# Design review: a nanobody against Neptuniibacter TusB

The target is TusB from Neptuniibacter, a subunit of a sulfurtransferase complex. The site spans a helix, a neighbouring strand and the end of the chain.

Target sequence: MTLHILNKSPSNTGVIKDMLQAVSENDSILMMEDAAYFVLEAHVAVFGSLPKSVQLYALSPDIEARGLSSKTPSIITLIDDKGFVQLCCDNSKTVSWF

Starting nanobody: QVKLQESGGGLVQPGGSLRLSCASSVPFPGLAMSGWYRQAPGKQRELVAGIIFPKRPIYADSVKGRFTISRDDAKNTVFLQMNSLTTEDTAVYYCNAMGTIGGDVPPYWGQGTQVTVSS

Backbone model:
Amino acid sequence: MTLHILNKSPSNTGVIKDMLQAVSENDSILMMEDAAYFVLEAHVAVFGSLPKSVQLYALSPDIEARGLSSKTPSIITLIDDKGFVQLCCDNSKTVSWF
Amino acid sequence: QVKLQESGGGLVQPGGSLRLSCASSVPFPGLAMSGWYRQAPGKQRELVAGIIFPKRPIYADSVKGRFTISRDDAKNTVFLQMNSLTTEDTAVYYCNAMGTIGGDVPPYWGQGTQVTVSS
Repeated sequence: MTLHILNKSPSNTGVIKDMLQAVSENDSILMMEDAAYFVLEAHVAVFGSLPKSVQLYALSPDIEARGLSSKTPSIITLIDDKGFVQLCCDNSKTVSWF
Repeated sequence: QVKLQESGGGLVQPGGSLRLSCASSVPFPGLAMSGWYRQAPGKQRELVAGIIFPKRPIYADSVKGRFTISRDDAKNTVFLQMNSLTTEDTAVYYCNAMGTIGGDVPPYWGQGTQVTVSS
């Protein structure tokens, strides 16, 4: 199982397309920095074509820093920095899409 | 191939200090996470301190206020300053690196450096 880490905003469509093509069943996606904006309704739909087994995460510090706490849908799990470290440890591979 | 090399371990009395270094063959600023874990005999490996991309430090509760993680990006080296050491800090300390840019890379671990806190 692979953890895909994304820090690019939704405007970076090429990187997002490449990442989505690399995601497999049971993989996880973690959104950090400007990728926090993917929690917005206008952007979260990009993940709709992924297998249901793919888990979506966002770093709570990055969400809070951008004022997005109240706008995060339930399909995205917020995790703190310790949760991020644990998520990295729980996956056999980690890919950064920076 | 990523290589991580720890140094700075040793024997120290309670209340003493040590500074661990980890040199890397890859730039640390390009990693999703880098830092230090430790493992005492018979225990599971645990996080001590890390730097989450791009530069946010994280600490285990047991070391907050006593340990400081830092990074020299020009030297591709991460440091752990360990102060006010107690016997509970005795362990093998491992440098760790995860999530290189553009690569499908498993976590990298150094070989470990022994820290022993004893009278």

Numbering runs sequentially along each chain, without an antibody scheme. All structures are computed, and each change in binding is a model's assessment of the interface, not a measurement.

At the start, the binder's CDR1, CDR2 and framework meet the target's helix at Asp81, Lys82, Phe84 and Val85. CDR3 follows the target's strand from Lys93 to Ser96 and reaches the terminal Phe98. Every swap is in the binder.

## The helix face and the strand edge

The first variant makes I58F in CDR2, where Ile58 packs against the target's Asp81, Lys82 and Val85. It is predicted to weaken binding. No reliable pose emerges, so it is unclear how the ring sits.

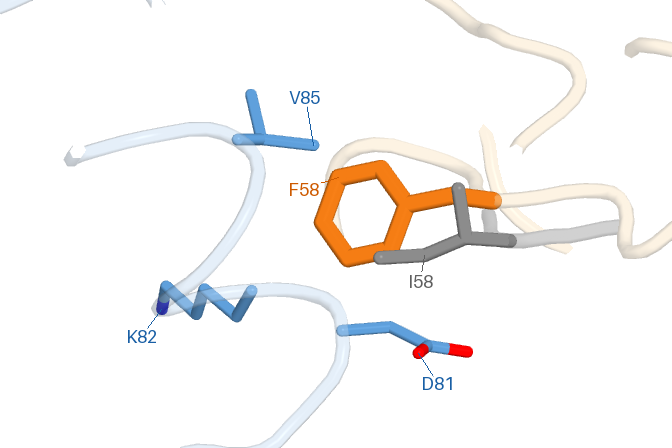
I58F beside the target's Asp81, Lys82 and Val85, with the old side chain gray, the new one orange and target residues blue. Here and below, any dashes link polar atoms that lie close in one sampled model; the description keeps to bonds found in a majority of the models.

The next variant pairs I52L in CDR2 with G103R in CDR3. Ile52 rests on the target's Asp81 and Phe84, while Gly103 grazes Thr94 and Val95. Predicted binding strengthens, and both swaps are kept. Leu52 also reaches Val85, whereas Arg103 stays peripheral. Extra hydrophobic packing may help, but neither swap is tested alone.

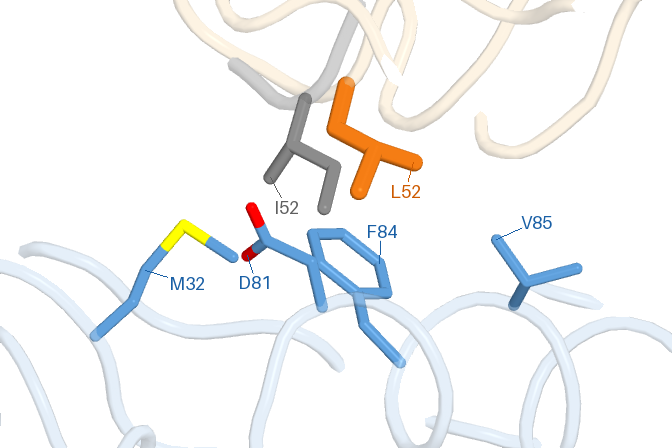
I52L with the target's Met32, Asp81, Phe84 and Val85.

L52M, F53V, G99A and R103G come together. The binder's Leu52 lies on the helix, Phe53 packs against the target's Phe98, Gly99 makes a backbone hydrogen bond to Ser96, and Arg103 skims the strand. Binding is predicted to weaken sharply. With no dependable pose, no single swap can be blamed.

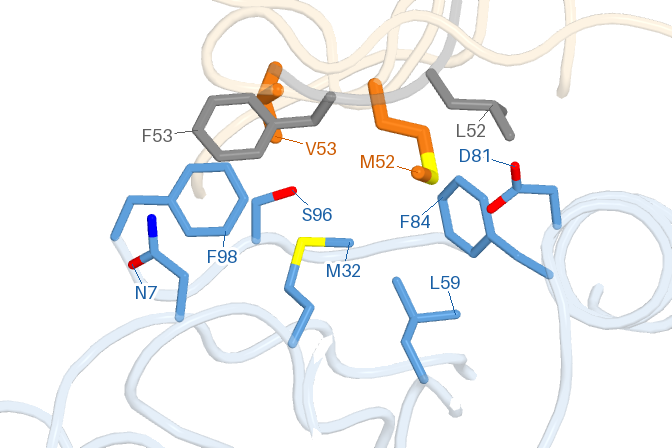
L52M and F53V near the target's Met32, Asp81, Phe84 and Phe98.

Another variant combines L31F, I58L, G99E and V105I. Leu31 in CDR1 brushes the target's Phe98, Ile58 sits on the helix, and Gly99 and Val105 bond through their backbones to the target's Ser96 and Thr94. Predicted binding falls steeply, and the pose is again uncertain. Both this variant and the previous one replace Gly99, suggesting, without proving, that there is little room for a side chain there.

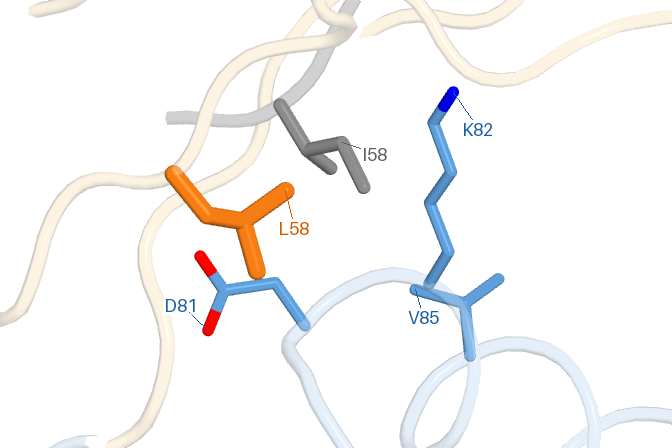
I58L beside the target's Asp81, Lys82 and Val85.

I58F returns with M98L, T100Q and D104E in CDR3. Ile58 still lies on the helix, Met98 touches the target's Cys88, Thr100 pairs backbones with Ser96, and Asp104 rests on Lys93 and Val95. The variant is predicted to strengthen binding greatly and becomes the best design so far.

Phe58 packs on the target's Asp81 and Val85, Leu98 and Gln100 preserve their predecessors' contacts, and the longer Glu104 hydrogen-bonds to the target's Thr2. Elsewhere, the binder's Ala32 meets Ile5, Met33 moves from Val85 to Phe84, and Arg56 shifts its salt bridge from Asp81 to Asp62. The added reach of Glu104 is one plausible contribution, but the credit belongs to the group. Given its earlier result alone, the effect of I58F seems to depend on context.

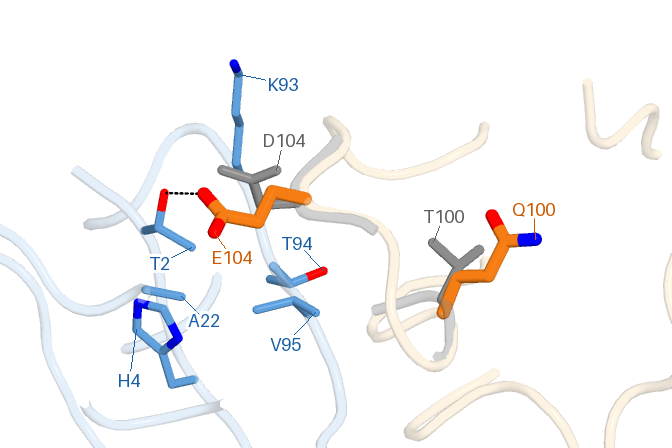
D104E and T100Q near the target's Thr2, Lys93, Thr94 and Val95.

## CDR1 and CDR2 around Phe84 and Phe98

P29S and M33V both alter CDR1, where Pro29 has no lasting target contact and Met33 packs against the target's Phe84. The prediction is weaker binding. Ser29 stays out of contact and Val33 touches Phe84 and Val85, but the binder's Leu47 leaves Val85 and Glu104 loses its bond to Thr2. The shorter side chain may seat the binder differently.

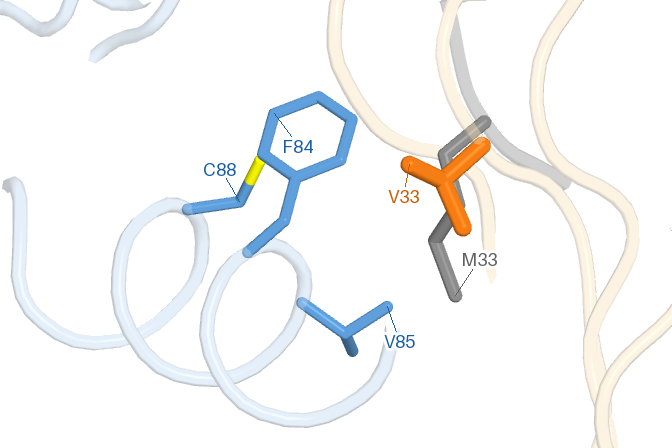
M33V with the target's Phe84, Val85 and Cys88.

F53R is tried with R103M. Phe53 contacts the target's Glu33 and Phe98, and Arg103 only skims the strand. Binding is predicted to weaken markedly. Met103 remains peripheral, while Arg53 forms a salt bridge with Glu33 and packs on Met32 and Phe98; the binder's Glu104 loses its hydrogen bond. An exposed charge pair may be a poor trade for an aromatic ring against Phe98.

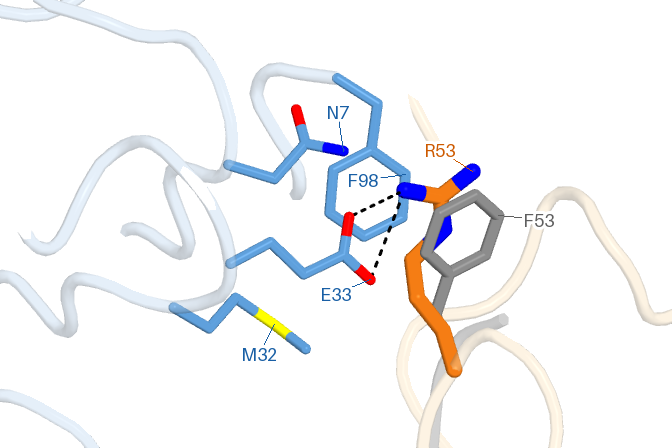
F53R among the target's Asn7, Met32, Glu33 and Phe98.

L52T changes a leucine that now packs against the target's Met32 and Phe84. This swap is predicted to strengthen binding and is carried forward. Thr52 keeps the Phe84 contact and hydrogen-bonds to Asp81, while the binder's Arg56 regains its salt bridge to Asp81 and Met33 regains Val85. Threonine probably suits this boundary because it offers a methyl group to the ring and a hydroxyl to the acid.

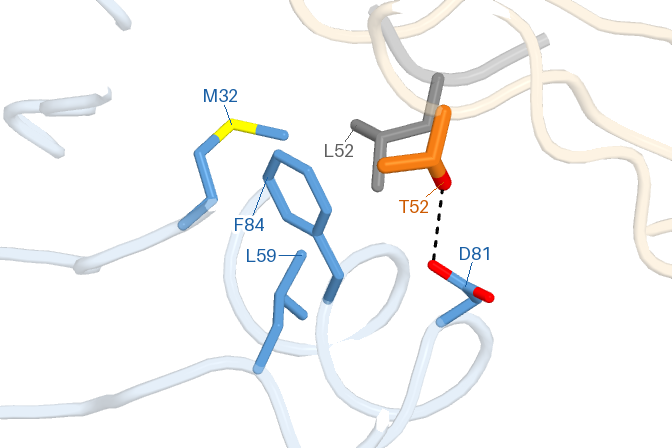
L52T with the target's Met32, Leu59, Asp81 and Phe84.

G30I, M33V, F53R and I101L follow as one variant. Gly30 grazes the target's Phe98, Met33 covers Phe84 and Val85, Phe53 spans Met32, Glu33 and Phe98, and Ile101 packs on Phe98. Predicted binding is much weaker. Ile30 makes no stable contact, Val33 keeps only Phe84, and Arg53 and Leu101 touch just Phe98. The binder's Thr52 also loses its hold on the helix, so the cost is probably spread out.

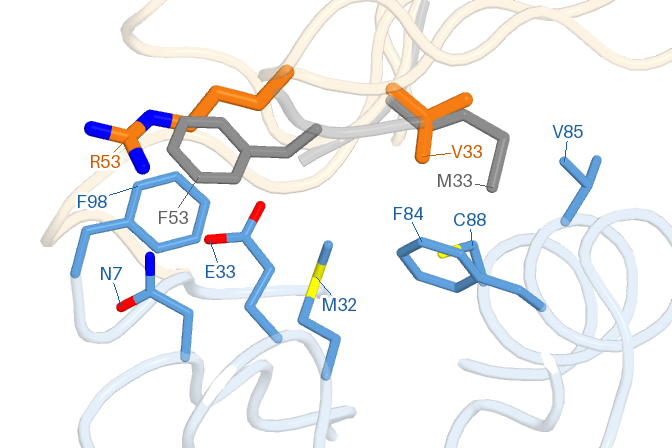
F53R and M33V near the target's Glu33, Phe84, Val85 and Phe98.

The next variant carries L31I, M33L, R103Y and V105L. Leu31 brushes the target's Phe98, Met33 lies on Phe84 and Val85, Arg103 skims the strand, and Val105 pairs backbones with Thr94. It is predicted to weaken binding. Ile31 drifts out of contact, while the other new residues keep the old contacts. The binder's Leu47 loses Val85 and Glu104 its bond to Thr2, hinting that even similar side chains can disturb the fit.

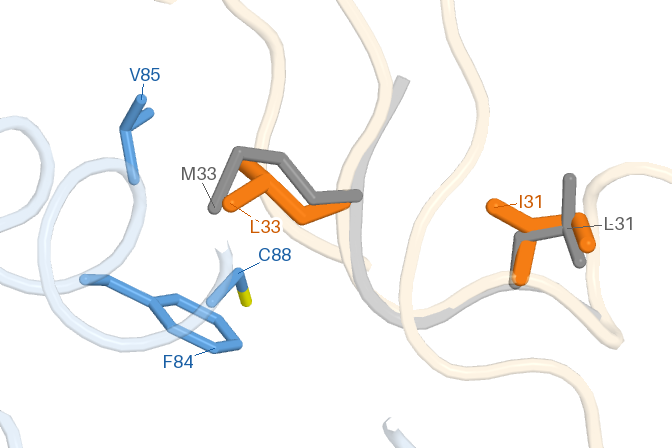
M33L and L31I, with the target's Phe84, Val85 and Cys88.

A32L enlarges a CDR1 alanine that touches the target's Ile5. A large loss of binding is predicted. Leu32 adds contacts with Phe84 and Phe98, but the binder's Phe53 comes off the target's Met32 and Glu33, and Leu47 off Val85. The binder's Lys64 also nears the like-charged Lys82 of the target. The leucine probably acts as a wedge, gaining contacts at its neighbours' expense.

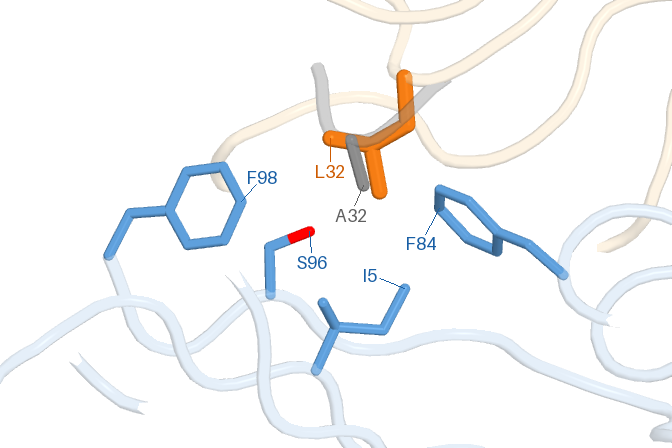
A32L among the target's Ile5, Phe84, Ser96 and Phe98.

## The rim near Glu33, Thr2 and Lys93

F53T and E104W replace the ring spanning the target's Met32, Glu33 and Phe98 and the glutamate bonded to its Thr2. Predicted binding drops sharply. Thr53 retains only Phe98. Trp104 packs on Thr2, Ala22, Val95 and Trp97 but makes no hydrogen bond, and the binder's Tyr37 and Leu47 leave Val85. Broader packing at the rim apparently cannot offset these losses.

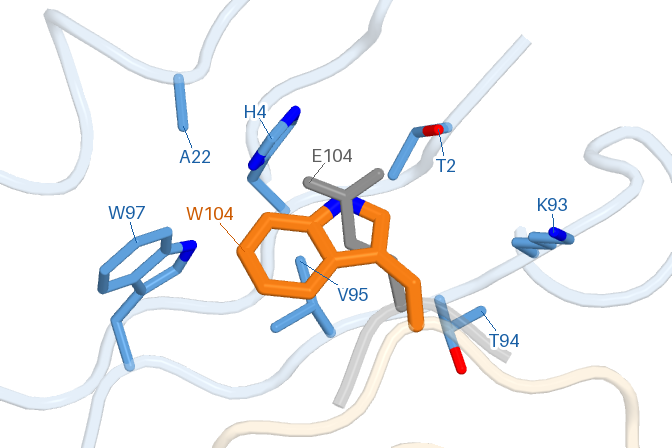
E104W with the target's Thr2, Ala22, Val95 and Trp97.

P54N alters a CDR2 proline that only grazes the target's Glu33. The swap is predicted to weaken binding greatly. Asn54 hydrogen-bonds to Glu33, yet the binder's Thr52 loses its bond to Asp81, Ala32 leaves Ile5 and Leu47 leaves Val85. Proline restricts the backbone and may hold the loop in a shape its neighbours need.

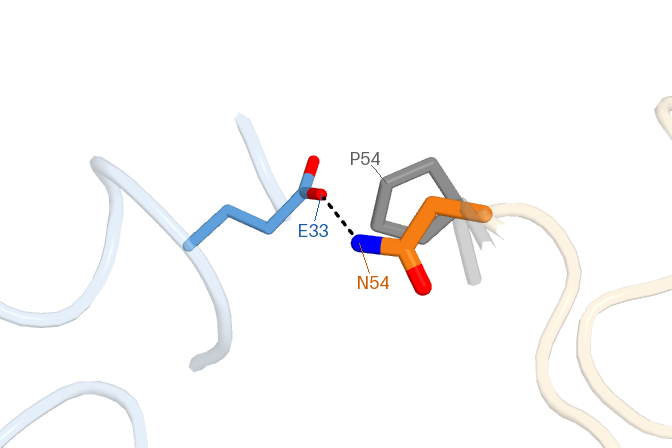
P54N beside the target's Glu33.

In CDR3, P106L replaces a proline lightly touching the target's Ser92 and Lys93. Here the model predicts far weaker binding. Leu106 finds no lasting contact and the pose shifts: the binder's Gln100 and Arg103 gain bonds to Ser96, while Tyr37 and Leu47 lose Val85. This proline, too, probably matters through loop shape.

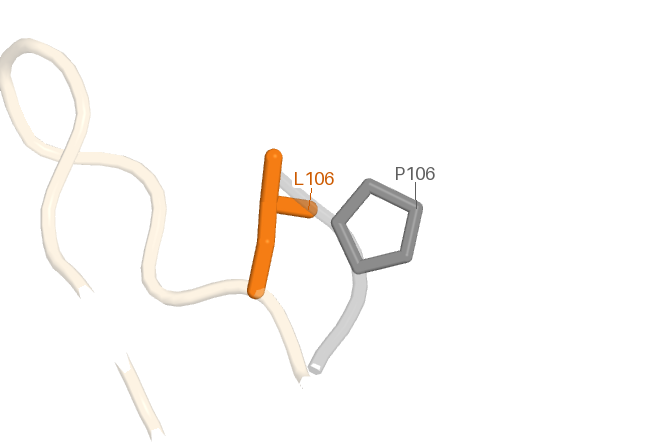
P106L, with the old binder laid onto the new pose and no target residue close enough to draw.

## Packing around Ile5, Val85 and Phe98

A32I accompanies I101L, at residues that touch the target's Ile5 and Phe98 respectively. Binding is predicted to be substantially weaker. Leu101 keeps Phe98 and Ile32 spreads onto Phe84 and Phe98, but the binder's Arg56 loses Pro61 and its salt bridge to Asp62. The resemblance to A32L points to crowding, though I101L may contribute.

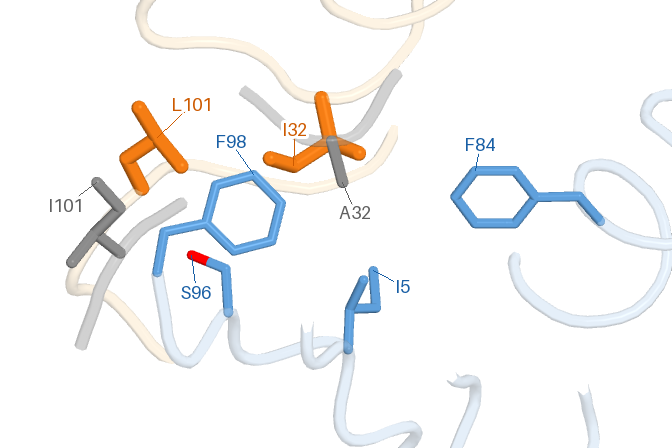
A32I and I101L near the target's Ile5, Phe84, Ser96 and Phe98.

A32L is then paired with P107R. Ala32 sits against the target's Ile5, and Pro107 in CDR3 brushes Ser92. Predicted binding weakens, though less than with A32L alone. The pose shifts, with Leu32 trading Ile5 for Phe98 and Arg107 grazing Cys88 and Cys89. The binder's Met33 loses Phe84, and Tyr37 and Leu47 lose Val85. The contacts do not explain the milder penalty.

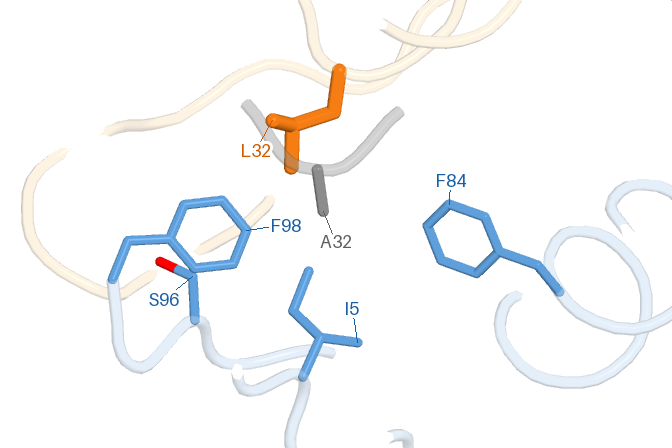
A32L with the target's Ile5, Phe84, Ser96 and Phe98.

M33V by itself shortens the methionine lying across the target's Phe84 and Val85. It is predicted to weaken binding. Val33 touches both residues, but the binder's Leu47 slides from Val85 to Lys82. Methionine's long, unbranched chain may fill this space better.

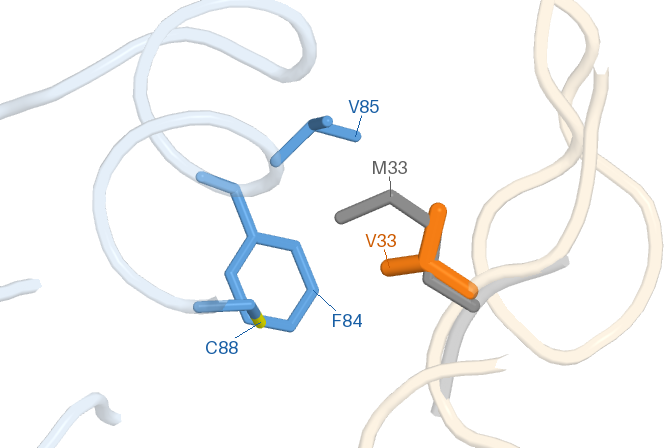
M33V against the target's Phe84, Val85 and Cys88.

I101A trims the isoleucine that packs on the target's Phe98. Weaker binding is the predicted result. Ala101 merely brushes Ser96, and no other contacts change, so lost hydrophobic packing on the ring is the likely cause.

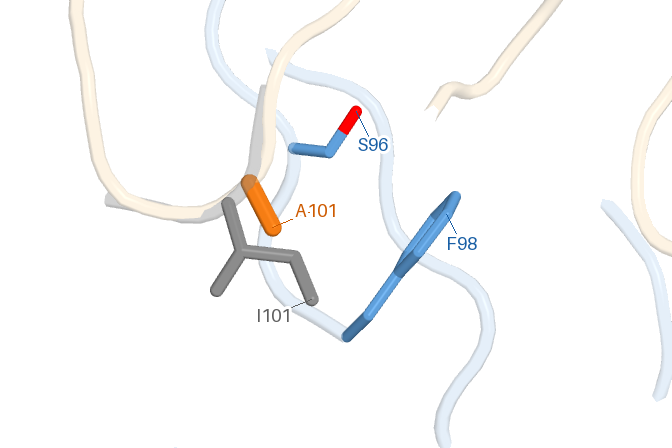
I101A near the target's Ser96 and Phe98.

L31V, P54H, I101V and G102Q make up another variant. Leu31 and Pro54 graze the target's Phe98 and Glu33 respectively, Ile101 packs on Phe98, and Gly102 pairs backbones with Ser96. Predicted binding declines steeply. His54 packs on Glu33, and Gln102 keeps the backbone bond and reaches Trp97, but Val31 and Val101 both lose Phe98. The binder's Thr52 no longer bonds to Asp81. The pattern echoes P54N and I101A, so both positions may contribute.

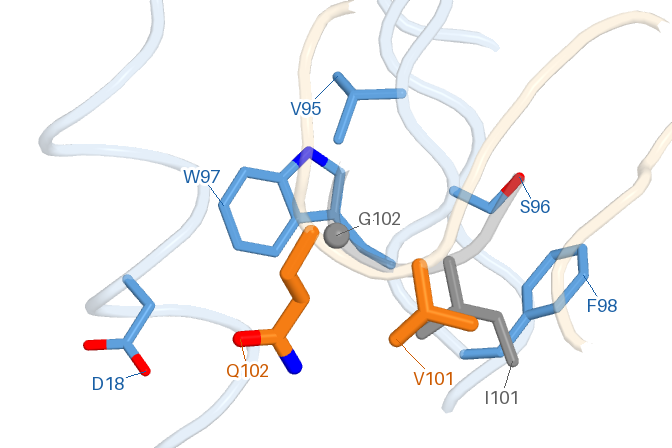
G102Q and I101V near the target's Val95, Ser96, Trp97 and Phe98.

## What the target wants from a binder

The best design overall is the one reached with L52T. Relative to the start it carries I52T, I58F, M98L, T100Q, G103R and D104E, and it is predicted to bind far more strongly, with a confidently modelled interface.

Final sequence: QVKLQESGGGLVQPGGSLRLSCASSVPFPGLAMSGWYRQAPGKQRELVAGITFPKRPFYADSVKGRFTISRDDAKNTVFLQMNSLTTEDTAVYYCNALGQIGREVPPYWGQGTQVTVSS

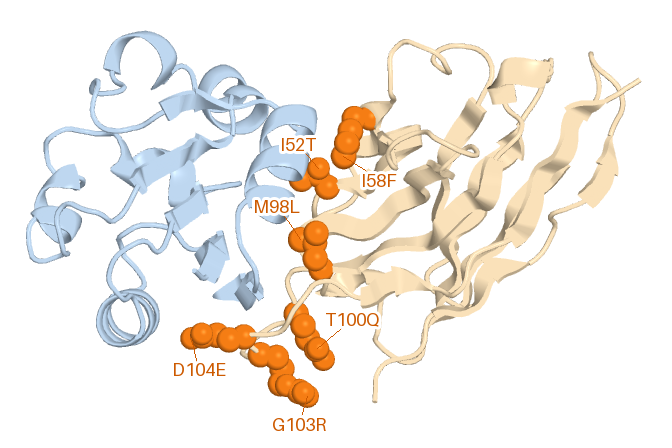
The final complex, with the target pale blue, the binder pale orange and side chains that differ from the start as orange spheres.

On the helix, the predictions favor hydrophobic cover for the target's Phe84 and Val85, supplied by the binder's Met33, Tyr37, Leu47 and Phe58. Around that patch they favor polar partners: a small hydroxyl-bearing Thr52 for the target's Asp81, Arg56 for Asp62 and Asp81, and Asp61 for Lys82.

Along the strand, they favor CDR3 backbone bonds to the target's Thr94 and Ser96, made by Gly99, Gln100, Gly102 and Val105, with Glu104 reaching Thr2. The target's Phe98 appears best served by an aromatic residue at binder position 53 and isoleucine at 101. The evidence for Phe53, Phe58, Gly99 and Glu104 comes from combined swaps and is less certain.

The predictions argue against enlarging the binder's Ala32, shortening Met33 or Ile101, and replacing Pro54 or Pro106. A new contact seldom pays here when it displaces the existing ones on the target's Asp81 and Val85.